# Side-chain replacements in a minibinder against a Methylococcales lysozyme

The target is a lysozyme from Methylococcales, and the sequence used may represent one domain of the protein. The site is a mostly helical surface near its C-terminus, where small and nonpolar residues lie among charged and polar ones.

Target sequence: MPIGEGIVVSLSISACAHKKAHTGLPPVATPSSYSSYSVDELLIQHEGLQLRPYMDASNKLTIGVGRNLDDTGITRDEALLLLHNDIDRVTKQLDVSLPWWRSLSVARQNVLISMAFNLGVQGLLGFTRMLSYLQDGDYSAAAEGMLTSKWATQVGNRAVKLAGMMENG

Starting minibinder: MEEEERAKEEVRRLFKKLMKEAREKGLFKSEAEEIVKVAKILYKYYRRELKKILSGAAFFDALDEALEEEQ

In silico complex, binder last:
């Protein structure tokens, strides 16, 4: 094969620099490195890696490496991966903000995770009286505090179920 | 214990009664608010009157059963 390179001189450094500035990705390889790219690296270079949604050239909601959310969406396995990552993030935030929370029963830990998932950790931290009762082991007072909240009136039966888990442990 | 089962049945009955009255009078803006406000009323009643004969777990089981019947 007399072709010394698979991709001719038409690729430019300015295109690579443009993509680098956009995504904050690792430094873009030089043109001489392009022939050694995996298909993953090639697609990331050409499509970009976007951690926030954007509209593509066809006006479709897109994220990641060219994933068309309007037409393709996400798979069940991808949704569960996101869930596990989101739970991990929440539990790490609880470790920082409520360092005593892991001493609770599994049921009561799950109440806090569920509330933080729904409200955000900062929203959960606003339940100051409830959290104080919970830290002191007064689970009935904590459950009542949950039922008294504005959050409870917004989520209805979900709050009743979580208050029961708090009460029962 | 026969007393515990009667107390559970009383909680279920009162929940349905209070939900019906709240709906008839239009007291709350949404079903979610109705459920929580009635549950709070019954929880306070439970703590004052029924705690010695009905566990917290049994109380919340009674609420769940009544909610499922309303579906």

All structures and binding effects described here are predicted by computation, and none has been measured in a laboratory.

The binder has 71 residues and the site lies between Asp138 and Asn168, so every residue numbered above 71 belongs to the target. At the start, the binder engages through Glu33, Val36, Lys40 and Tyr43 on helix 2 and Phe60 and Asp64 on helix 3. Each design is made from and compared with the current lead, initially the starting sequence.

## 1. Y43Q

The replacement Y43Q on helix 2 ranks far lower than the start. Tyr43 rests against Glu144 and Leu147 and hydrogen-bonds to Glu167 and the Ser140 backbone. With glutamine, no reliable binding mode is predicted, which suggests that a flexible polar side chain cannot stand in for the ring.

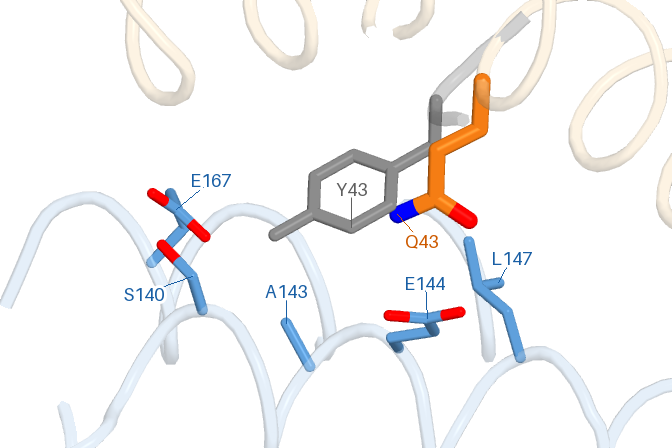
Y43Q, with the old side chain in gray, the new one in orange, and target residues Ser140, Ala143, Glu144, Leu147 and Glu167 in blue. These views use one predicted model apiece and draw its polar contacts as dashes; the text follows the consensus of the predictions, so the two can differ.

## 2. D64K

On helix 3, D64K is computed to be strongly unfavorable. Asp64 forms a salt bridge with the target's Lys161, whereas the lysine variant cannot be placed with confidence. Turning an attractive charge pair into a repulsive one is the likely cause.

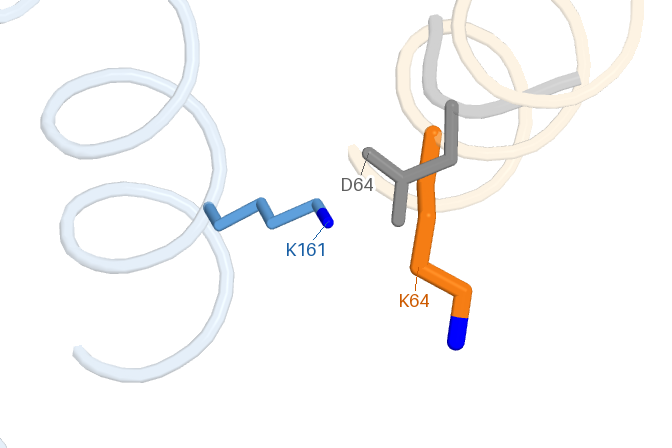
D64K beside target Lys161.

## 3. E33D

E33D on helix 2 is expected to hurt. Glu33 lies against Thr153, which the shorter aspartate hardly reaches. Since the charge is unchanged, the loss of reach probably matters, and new contacts of Phe60 with Leu147 and Leu67 with Val160 do not make up for it.

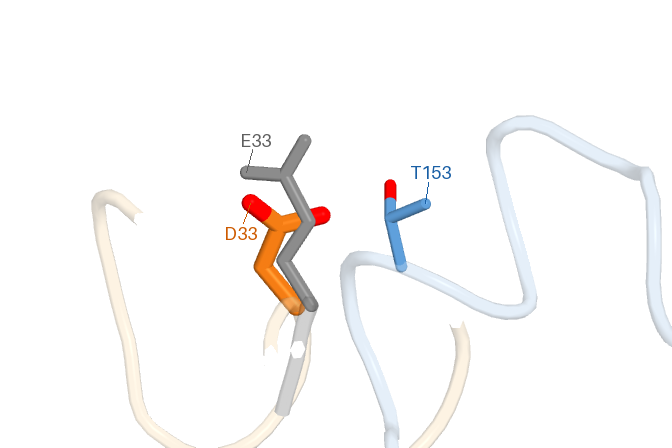
E33D beside target Thr153.

## 4. L67I

The design carrying L67I on helix 3 ranks higher and becomes the current lead. Leu67 only grazes Asn157 and Val160, while isoleucine settles against both. The two side chains are equal in size, so branching nearer the backbone appears to suit this surface better.

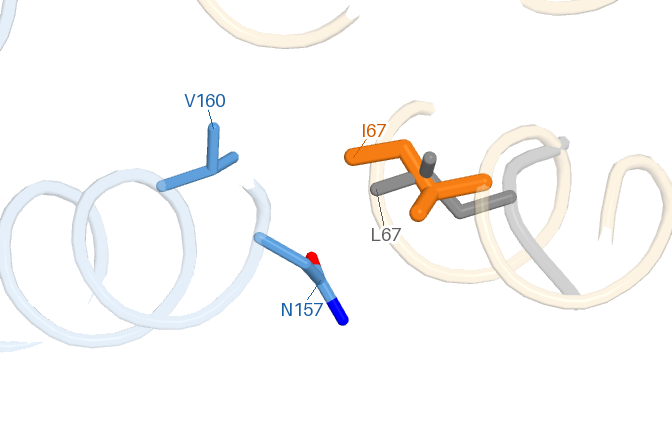
L67I with target Asn157 and Val160.

## 5. R47W

R47W on helix 2 is inferior by the score. Arg47 makes a salt bridge with Glu144, and tryptophan trades it for contact with Ser140. A bulky neutral ring may be a poorer match than arginine for this polar, acidic part of the site. Val36 also loses contact with Thr153.

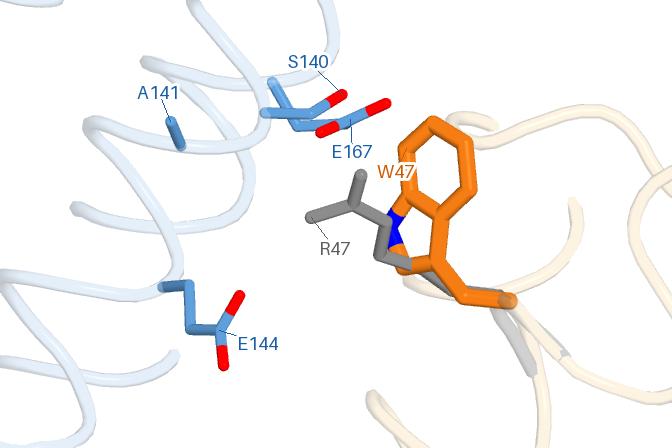
R47W with target Ser140, Ala141, Glu144 and Glu167.

## 6. Y43T

With Y43T, the design ranks far worse than the current lead. Threonine gives up the tyrosine's packing and hydrogen bonds and merely brushes Leu147. Lys40 parts from Thr148, although Arg47 gains a salt bridge with Glu167. Threonine seems too small to cover the surface that the ring occupies.

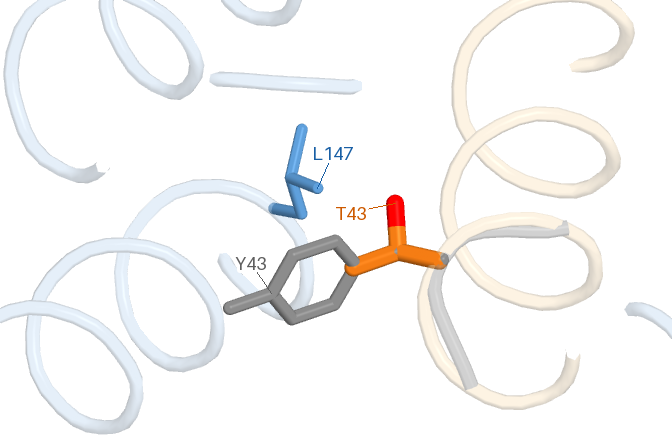
Y43T near target Leu147, with the old binder superimposed on the new pose.

## 7. R47L and F60H

Together, R47L on helix 2 and F60H on helix 3 are computed to be highly unfavorable. In the current lead, Arg47 pairs with Glu144 and Phe60 lies across Val160, Ala163, Gly164 and Glu167. The variant yields no dependable complex. The lost charge, the smaller and more polar ring, or both could be responsible.

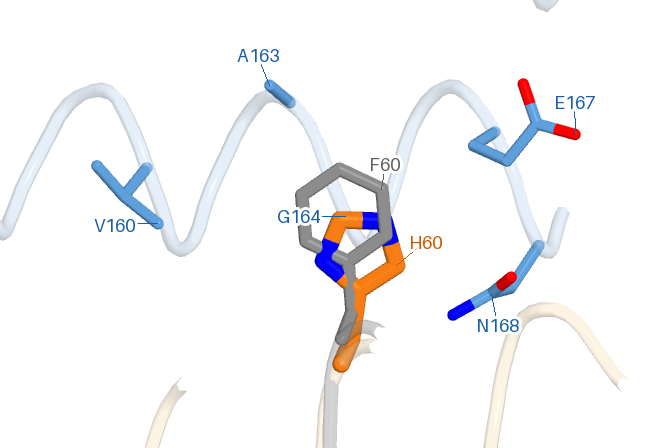
F60H with target Val160, Ala163, Gly164, Glu167 and Asn168.

## 8. Y43F

Y43F is superior by the score and joins L67I in the current lead. Phenylalanine lacks the tyrosine's hydrogen bonds to Ser140 and Glu167, yet it packs against both residues and Ala143 while keeping Glu144 and Leu147. Nearby, Arg47 now touches Ser140 and the binder's Lys51 hydrogen-bonds to it. The ring thus appears to be what counts, and removing the hydroxyl may let it seat more closely.

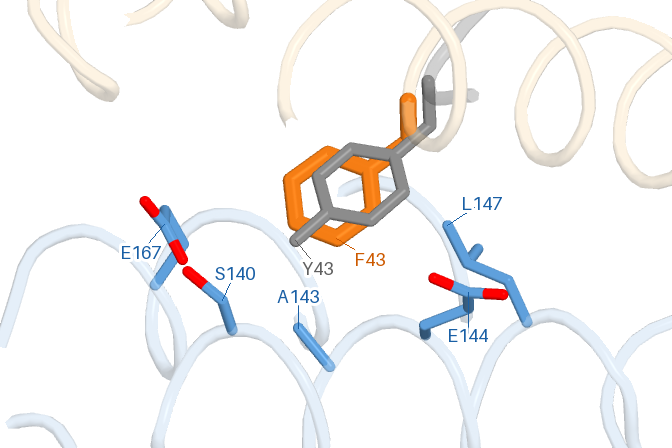
Y43F with target Ser140, Ala143, Glu144, Leu147 and Glu167.

## 9. I67T

The replacement I67T ranks lower. Ile67 sits against Asn157 and Val160, but threonine holds no stable contact with the target, and the binder's Leu63 also leaves Val160. Threonine branches as isoleucine does, so nonpolar bulk is probably needed as well as shape.

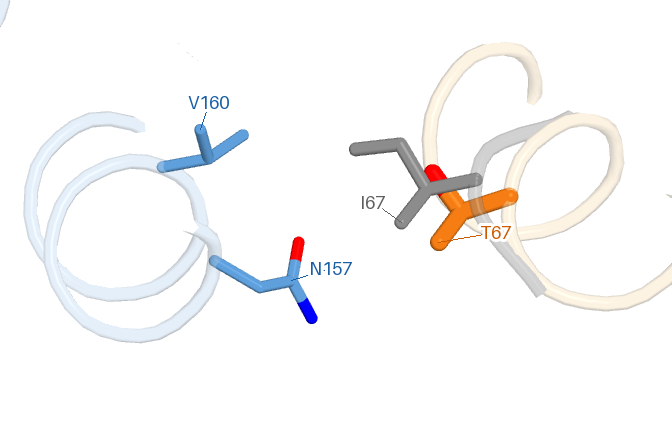
I67T with target Asn157 and Val160.

## 10. E33R

E33R is expected to hurt considerably. Arginine contacts Thr153 as glutamate does, so the local contacts do not explain the result. On the other helix, Ile67 loses Asn157 and Val160, which may mean that the longer, oppositely charged side chain shifts the binder.

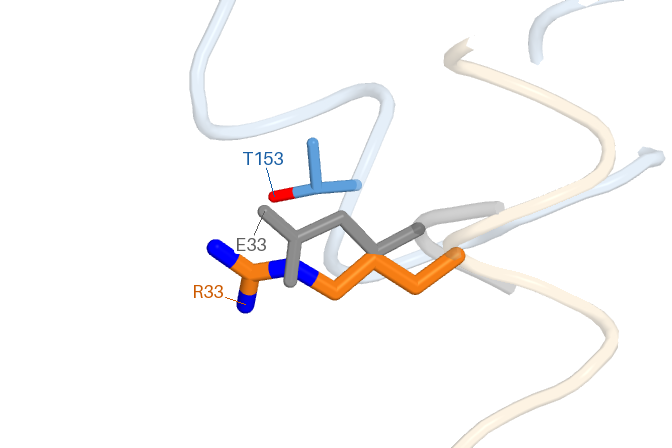
E33R beside target Thr153.

## 11. I35R

I35R on helix 2 is far inferior by the score. Ile35 makes only glancing contact with Val160, yet arginine leaves the binder without a credible docked position. So slight a contact hardly accounts for this. A long charged side chain may be hard to accommodate beside Val160, or may disturb the binder's own packing.

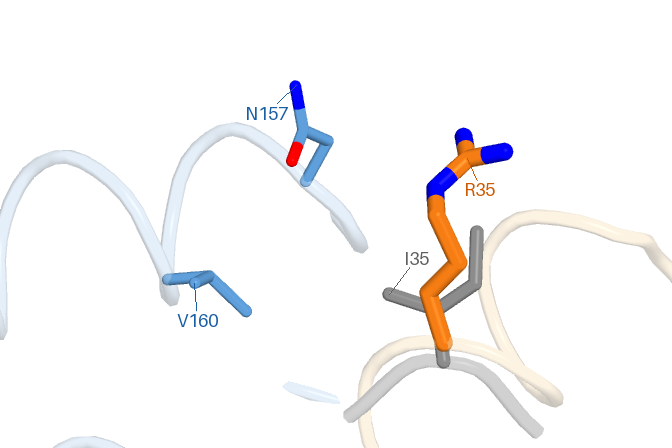
I35R with target Asn157 and Val160.

## 12. K37R

K37R on helix 2 ranks about level with the current lead and is not carried forward. Lys37 just reaches Thr153, and arginine skims both Thr148 and Thr153. The result is consistent with a peripheral position where either positive side chain serves.

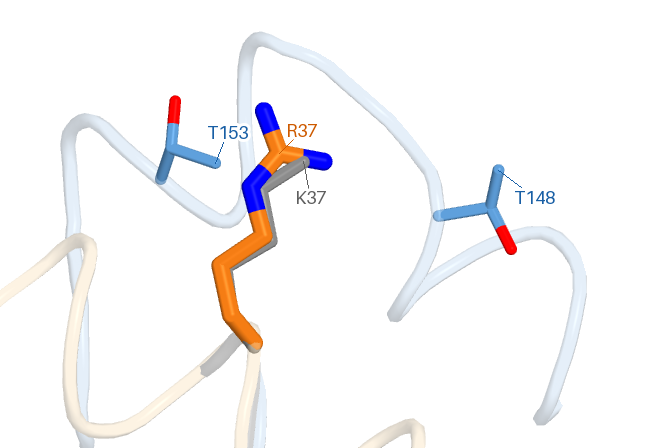
K37R with target Thr148 and Thr153.

## 13. K44D

K44D on helix 2 is computed to be roughly neutral, and the current lead keeps its lysine. Lys44 lies against Glu144, and aspartate puts a like charge close to that residue. Lys40 then packs and forms a salt bridge with Glu144, while Arg47 exchanges its own bridge for a hydrogen bond to Ser140. This rearrangement may offset the repulsion.

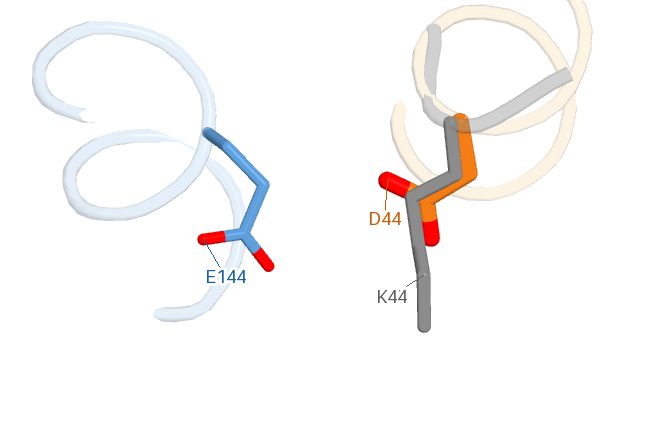
K44D beside target Glu144.

## 14. V36L

The design with V36L on helix 2 ranks much lower. Val36 fits against Ala152, Thr153 and Gly156, while leucine gives no trustworthy bound arrangement. Alanine and glycine let a partner helix approach closely, so a larger side chain probably has too little room.

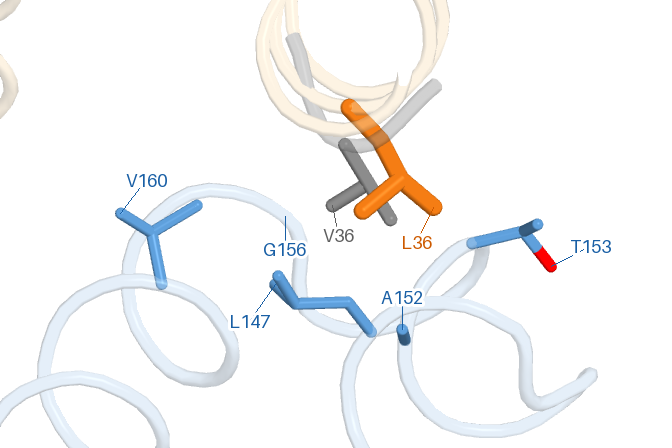
V36L with target Leu147, Ala152, Thr153, Gly156 and Val160.

## 15. V36A and K40A

The helix 2 pair V36A and K40A is expected to help, and both enter the current lead. Ala36 keeps Ala152 and Thr153 but not Gly156, and Ala40 keeps Leu147 but not Thr148. The binder's Ala39 loses Val160, while Glu33 gains a hydrogen bond from its backbone to that of Thr153. Smaller side chains may allow this end of the helix to draw closer, though neither replacement can be credited alone.

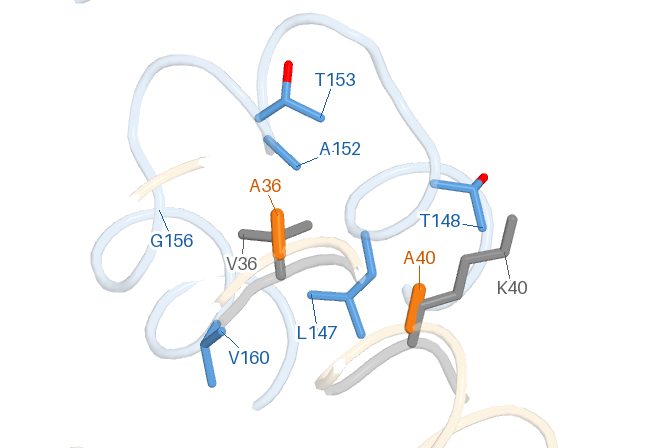
V36A and K40A with target Leu147, Thr148, Ala152, Thr153, Gly156 and Val160.

## 16. I35M and F60H

Combining I35M with F60H ranks far worse. Methionine packs against Gly156, Asn157 and Val160, which Ile35 only grazes, and Ala39 regains Val160. Histidine, however, retains only Gly164 from the patch under Phe60. Phe43 also loses Ser140, and Ile67 loses Asn157 and Val160. The contacts point toward the histidine, but the two effects are not separated.

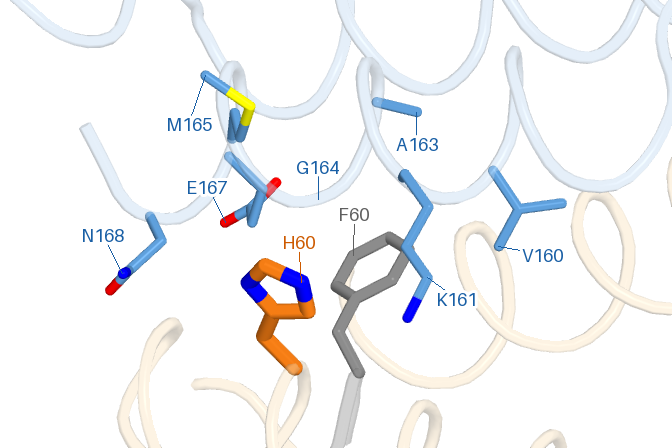
F60H with target residues including Val160, Ala163, Gly164 and Glu167.

## 17. F60L

F60L alone is computed to be very unfavorable. Phe60 spans Val160, Ala163, Gly164 and Glu167, and with leucine the complex is no longer predicted reliably. Hydrophobicity seems insufficient here, as the shallow surface over alanine and glycine probably favors a broad, flat, nonpolar ring.

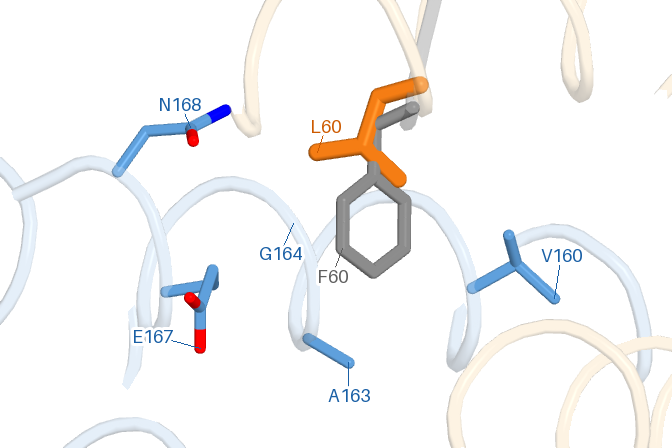
F60L with target Val160, Ala163, Gly164, Glu167 and Asn168.

## 18. I35N and F43N

I35N with F43N is greatly inferior by the score. Ile35 lightly touches Gly156, Asn157 and Val160, and Phe43 covers the patch around Ala143 and Leu147. With both changed to asparagine, no convincing pose emerges. This agrees with the other losses of the ring at position 43, although I35N may also contribute.

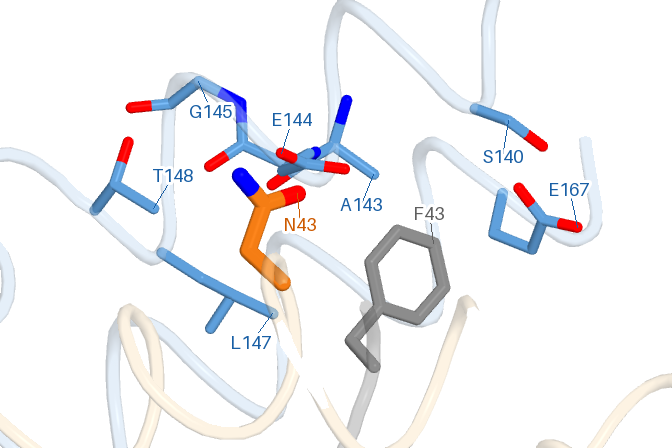
F43N, with the variant superimposed on the earlier design's pose, near target residues including Ser140, Ala143, Glu144, Leu147 and Glu167.

## The final design and what the target favors

The best design overall is design 15, which carries V36A, K40A, Y43F and L67I. It ranks far higher than the start, and its interface is predicted with confidence.

Final sequence: MEEEERAKEEVRRLFKKLMKEAREKGLFKSEAEEIAKVAAILFKYYRRELKKILSGAAFFDALDEAIEEEQ

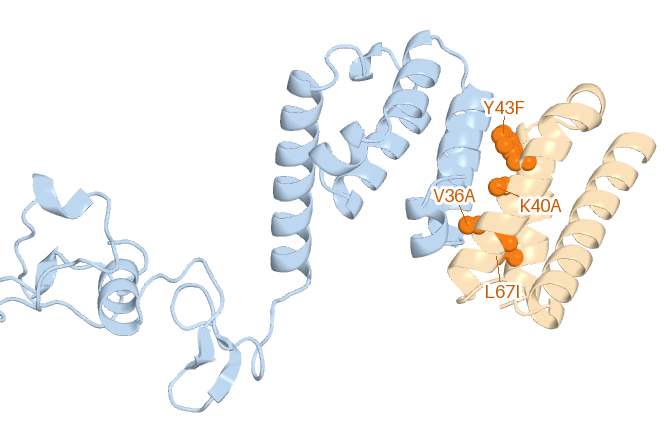
The whole final complex, with the target in pale blue, the binder in pale orange, and side chains that differ from the start as orange spheres.

The predictions favor a binder anchored by aromatic rings: phenylalanine at 43 against the target's Ala143 and Leu147, and phenylalanine at 60 over Val160, Ala163 and Gly164. At 67, isoleucine is preferred to leucine or threonine, and it meets Val160 alongside Leu63. Alanines at 36 and 40, tested as a pair, suit the stretch from Leu147 to Thr153.

Around this core, the predictions favor glutamate at 33 against Thr153, aspartate at 64 opposite Lys161, and arginine at 47 near Glu144. Hydrogen bonds from Lys51 to Ser140 and from the binder's Ala57 backbone to Asn168 add to the modelled interface, though neither position is varied. Positions 37 and 44 tolerate the replacements tried.

The predictions disfavor losing either ring, enlarging residue 36, shortening residue 33, placing tryptophan at 47, and introducing a positive side chain at 33, 35 or 64.